# Holding a small binder against an alanine-rich helix

A patch of alanines is a hard thing to grip. Their methyl groups form a low, greasy surface with little to hook onto, so a binder has to match the shape closely while accommodating the charged residues nearby. That is the problem at this site on a PepSY-like domain-containing protein from Nonlabens sp. Every structure and outcome here is a computed prediction, with no binding measurements behind it.

Target sequence: MRIAVIFLTFLFTSLSASCQNKQAGKVPDVVIAAFEAKYPGEHDPDFELDAHGYWEAHFKKDGEKYRADFYADGRWRETENSIKDKEIPKAIQKAIEKEFPDRKITEAEHVISATLGEFWDIEFKQKGKNMDVMYRKDGTKV

Starting binder, a 70-residue minibinder: QLSLEELQSRLRKLRQLFAKFKAQYAEKVKSGEGNSPEAKQRFLQVKNVFETHIAETQGQIAAEKAAEQQ

The target's helix presents V30, A33, A34 and A37 among the charged D29, E36 and K38, then runs into a loop at P40 and G41. The binder meets it with two helices, the first carrying R10, K13, L14, L17, F21 and K28, and the second Q45, V46, V49, F50 and H53. All changes are made in the binder, and each trial is compared with the current lead, initially this starting design.

## Trial 1

With R10->L and F21->L, the design ranks far worse. R10 hydrogen-bonds to the backbone of target A37 and K38, which a leucine side chain cannot do, and F21 covers target A33. The variant cannot be placed reliably, so either loss could be responsible.

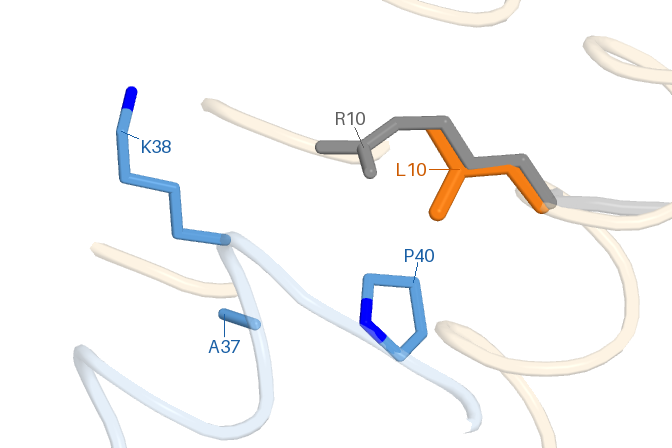
R10->L overlaid on the lead's pose near target A37, K38 and P40, with the old side chain gray, the new one orange and target residues blue. The close-ups each come from a single predicted structure, whose polar contacts are dashed; the text counts only contacts that most of the models share.

## Trial 2

Combining L17->F, V46->E and H53->N ranks far worse. The originals touch target E36 and P40, V30 and A33, and A37 and K38, respectively. No dependable pose emerges, but glutamate is a plausible culprit, bringing negative charge to a nonpolar spot near target D29.

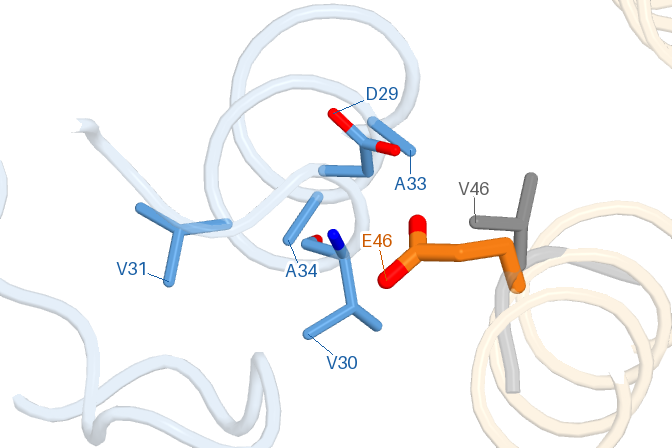
V46->E overlaid on the lead's pose, with target D29, V30, A33 and A34.

## Trial 3

K13->P with F50->L ranks worse, and the binder's position becomes uncertain. Proline may distort the first helix where K13 meets target P40, while leucine offers less surface than F50 for covering target A37.

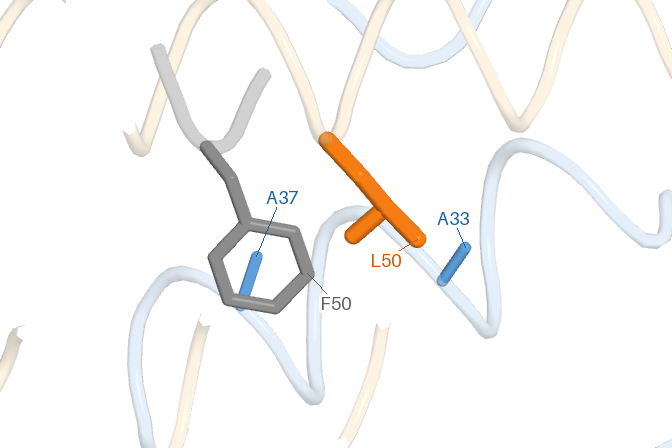
F50->L beside target A33 and A37.

## Trial 4

The pair L14->M and V46->A ranks far worse. L14 rests against target A37 and P40, and V46 against V30 and A33. The new arrangement is unresolved, though a floppier chain and a shorter one could each loosen the fit.

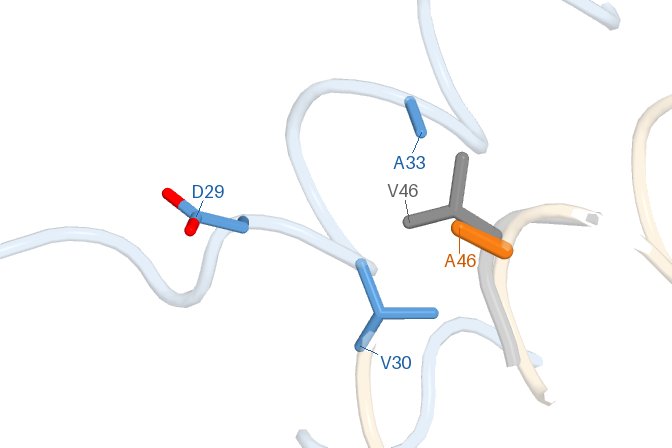
V46->A overlaid on the lead's pose, with target D29, V30 and A33.

## Trial 5

R10->Y, F21->T and F50->M together rank far worse. They replace the arginine that bonds to the target's backbone and the rings over target A33 and A37. With no trustworthy model of the complex, these effects cannot be separated.

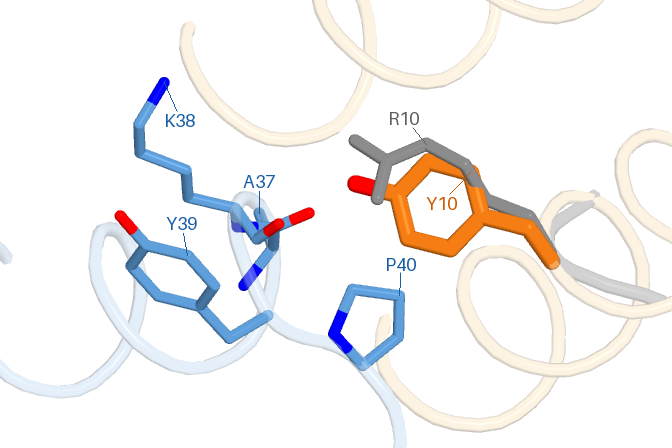
R10->Y overlaid on the lead's pose, with target A37, K38, Y39 and P40.

## Trial 6

After L17->M and K28->I, the design ranks worse. Isoleucine cannot keep K28's salt bridge to target D29, and methionine may sit less snugly than L17 against target E36 and P40. The pose is too uncertain to confirm either idea.

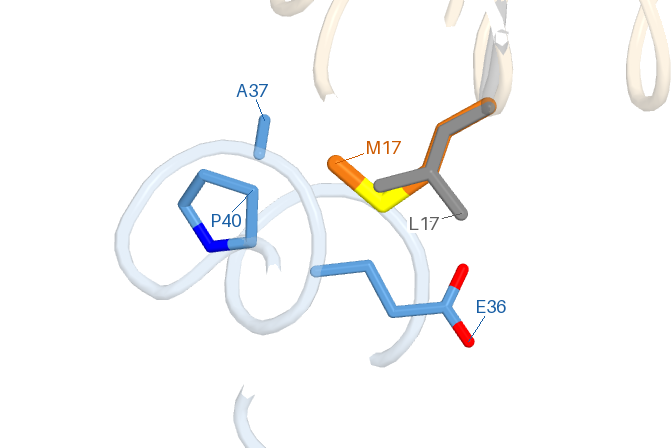
L17->M overlaid on the lead's pose, with target E36, A37 and P40.

## Trial 7

F21->R, Q45->L and E68->R produce a design that ranks far better and becomes the current lead. Where F21 only touched target A33, arginine keeps that contact and adds salt bridges to target D29 and E36. Its hydrocarbon stem suits the alanine, and its positive tip suits the acids.

L45 meets target V30 as glutamine did, position 68 stays clear of the target, and L14 slips off target P40. The salt bridges are the likeliest source of the gain, though no change is tested alone.

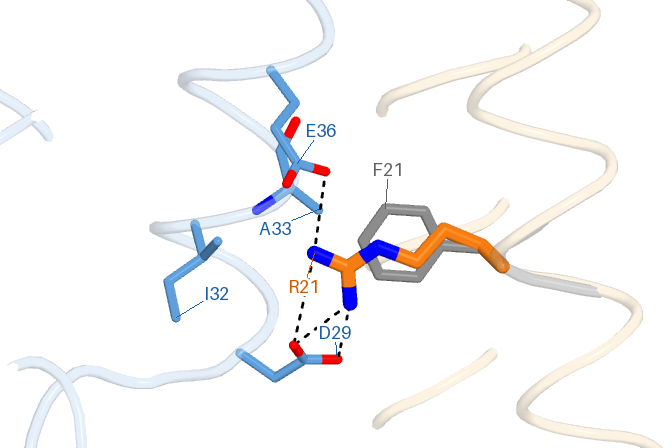
F21->R with the old binder overlaid on the new pose, beside target D29, I32, A33 and E36.

## Trial 8

With R10->K, K13->Q and R21->K, the design ranks about the same, so the current lead stays. K10 still touches target P40 but loses the backbone hydrogen bonds, while Q13 gains one to target G41. K21 keeps only the bridge to target E36, and binder V49 picks up target A33. Gains and losses may cancel.

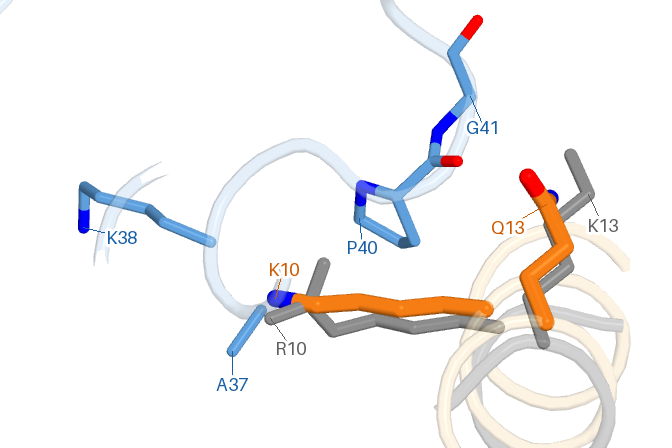
R10->K and K13->Q near target A37, K38, P40 and G41.

## Trial 9

R10->W, R21->K and F50->L rank far worse as a set. Tryptophan still hydrogen-bonds to target A37, but not to K38, and K21 again bridges only to target E36. L50 scarcely reaches target A33 and A37, both covered by F50 in the current lead. Since the previous trial tolerates K21, suspicion falls on positions 10 and 50.

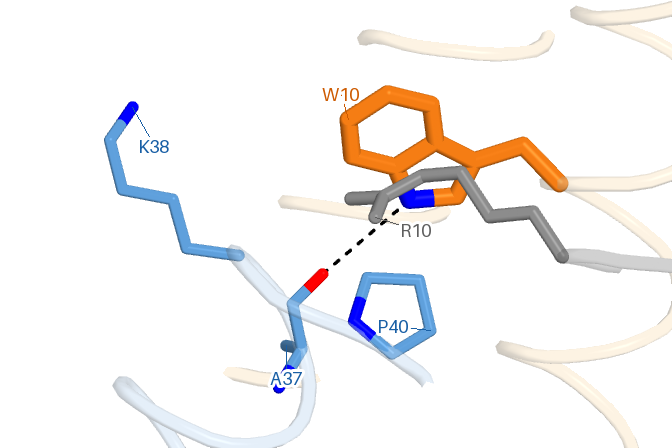
R10->W beside target A37, K38 and P40.

## Trial 10

Making V49->A and F50->N leaves a design that ranks far worse and has no well-defined placement. V49 and F50 cover target A34, A33 and A37. Shortening one and making the other polar probably strips away the nonpolar surface those methyl groups need.

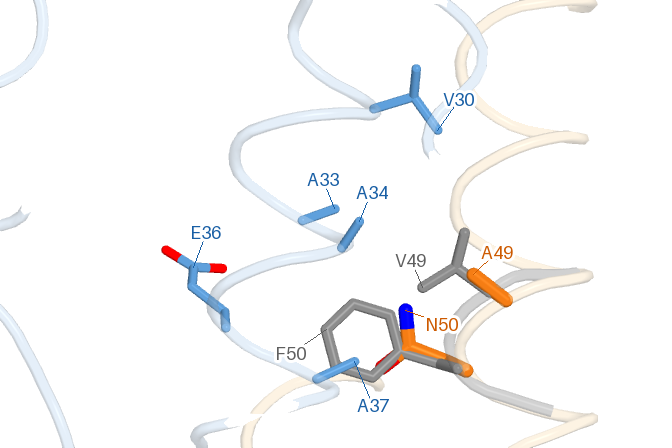
V49->A and F50->N overlaid on the lead's pose, with target V30, A33, A34 and A37.

## Trial 11

The design carrying F50->W and H53->L ranks far worse. Tryptophan may be too bulky for F50's place over target A33 and A37, and leucine removes H53's ring from target A37 and K38. The modelled pose is unreliable, so both explanations are tentative.

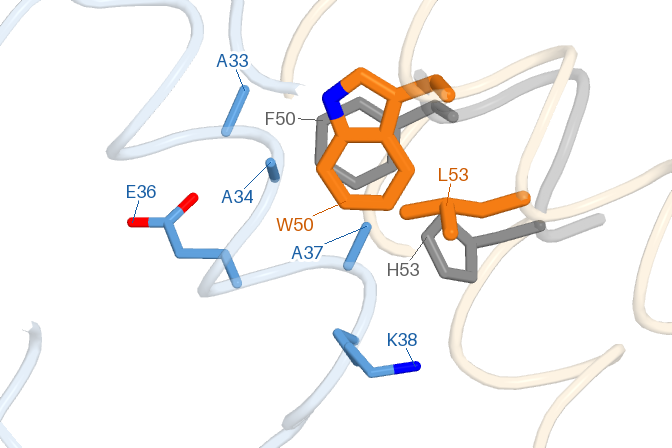
F50->W and H53->L near target A33, A34, A37 and K38.

## Trial 12

L14->I, L45->D and H53->F rank level with the current lead, which is kept. I14 adds target P40 to its contact with A37, and F53 extends the histidine's footprint to target A34. Meanwhile D45 only grazes target V30, R10 loses its hydrogen bond to A37, and R21 leaves A33. Broader nonpolar contact, including from V49, may offset those losses.

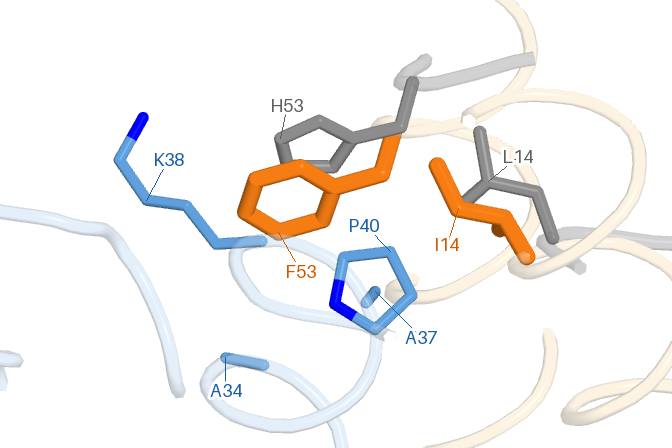
H53->F and L14->I with target A34, A37, K38 and P40.

## Trial 13

With K13->L, R21->K and H53->F, the design ranks far worse, and the contacts do little to explain it. L13 still meets target P40, F53 still meets A37 and K38, and K21 bridges to E36 alone. K21 and F53 have each appeared in a design that held level, which hints at L13 or the combination.

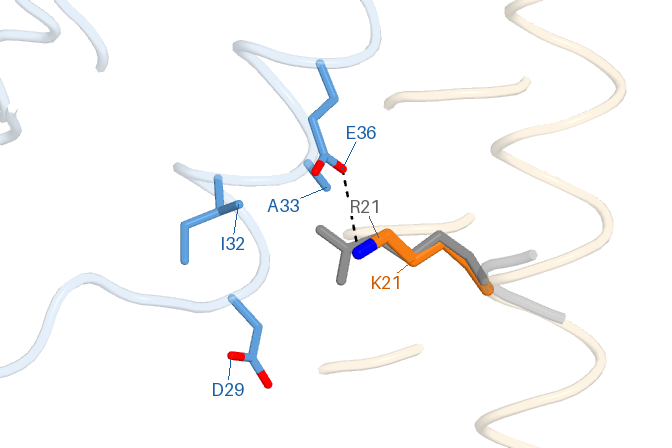
R21->K near target D29, I32, A33 and E36.

## Trial 14

R10->L, R21->W and V46->L give a variant that ranks far worse, with no credible pose. Leucine and tryptophan cannot reproduce the arginines' bonds to the target's backbone and acids, and L46 may crowd target V30 and A33.

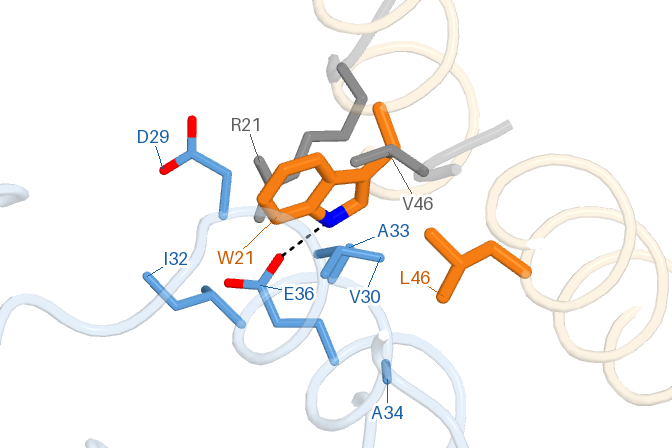
R21->W and V46->L overlaid on the lead's pose, with target D29, V30, A33 and E36.

## Trial 15

Together, K13->Q, L17->A and R21->Y rank far worse, leaving the binding mode unclear. Q13 is tolerated in trial 8, so the likelier costs are shrinking L17, which spans target E36 and P40, and removing the charge facing target D29 and E36.

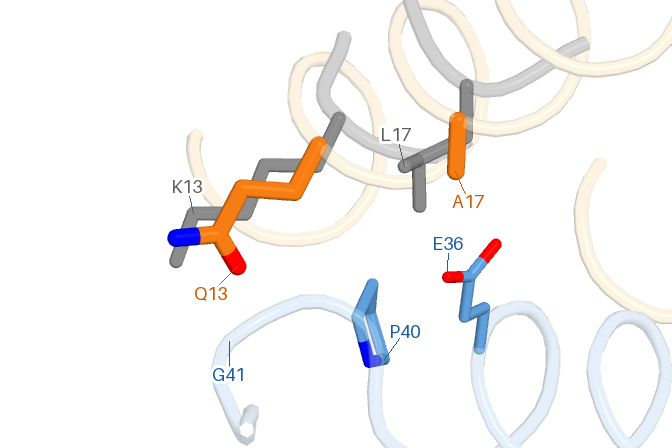
K13->Q and L17->A overlaid on the lead's pose, with target E36, P40 and G41.

## Trial 16

Introducing L14->Y and H53->Y makes the design rank far worse. Both original residues touch target A37, and two tyrosines may overfill the space around so small a side chain. No reliable pose is available to check this.

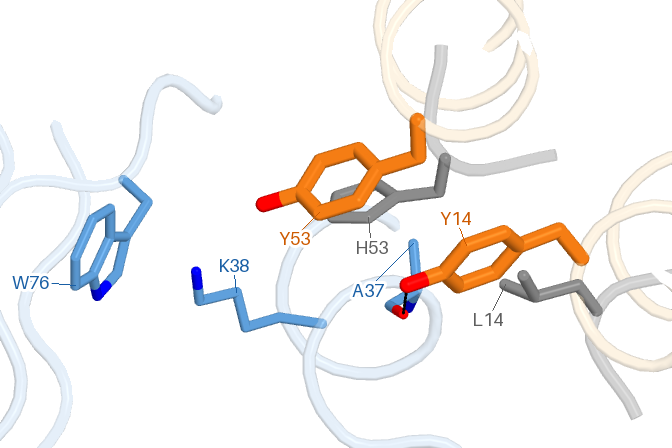
H53->Y and L14->Y overlaid on the lead's pose, with target A37, K38 and W76.

## Trial 17

Reverting with R21->F and R68->E ranks far worse. F21 makes no lasting contact, and the return of K28's bridge to target D29 and L14's contact with P40 does not compensate. This is the starting design plus L45, so that leucine alone cannot explain trial 7. Position 21 is the natural candidate, although 68 could act through overall charge.

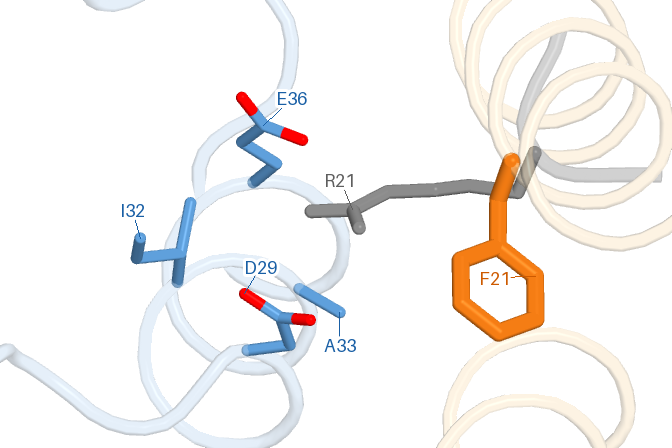
R21->F near target D29, I32, A33 and E36.

## Trial 18

R21->K with L45->Q ranks better, and both changes pass into the current lead. Lysine keeps the bridge to target E36 while giving up D29 and A33, and Q45 touches target V30 as leucine did. L14 regains target P40 and V49 reaches A33, while V46 leaves V30. The binder may be settling into a better fit, but neither change can be credited alone.

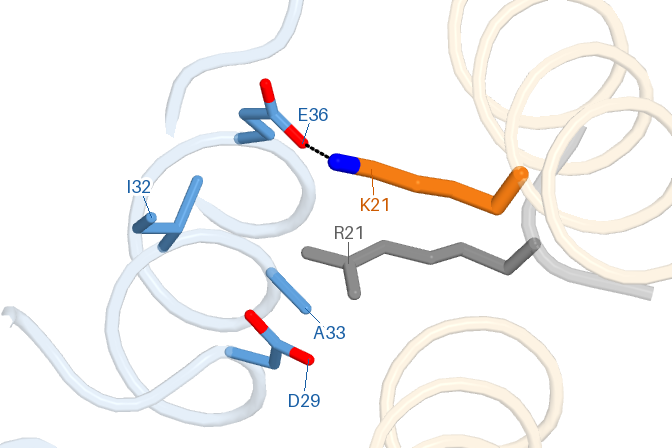
R21->K beside target D29, I32, A33 and E36.

## The resulting design

The design from trial 18 is the best overall. It ranks far better than the start and has a confidently predicted interface, yet differs only by F21->K and E68->R.

Final sequence: QLSLEELQSRLRKLRQLFAKKKAQYAEKVKSGEGNSPEAKQRFLQVKNVFETHIAETQGQIAAEKAARQQ

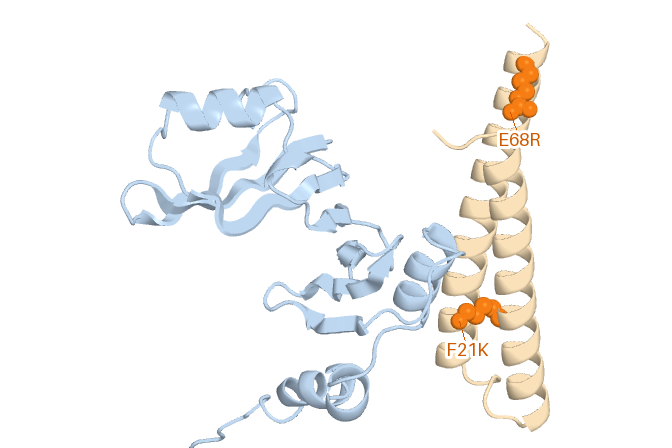
The final complex, with the target pale blue, the binder pale orange and side chains that differ from the start as orange spheres.

## What this target wants

The predictions favor a close nonpolar fit edged with positive charge. Binder position 21 suits lysine or arginine, reaching target E36, and in the final model R42 pairs with target D29. R10 hydrogen-bonds to the backbone of target A37 and K38, although lysine there is tolerated alongside Q13. R68 comes with the gain but has no direct contact to explain a role.

In the middle, V46, V49 and F50 cover target A33, while L14, F50 and H53 surround A37. K13 and L17 rest against target P40, and Q45 meets V30 without needing to be hydrophobic. Isoleucine at 14 and phenylalanine at 53 can be accommodated in at least one combination.

Because changes come in groups, the cautions are inferences. The predictions argue against an uncharged residue at 21, a nonpolar or aromatic one at 10, proline in the first helix and an acid at 46. They also discourage shrinking or enlarging the side chains over the alanines, especially F50, since every design that replaces it ranks worse.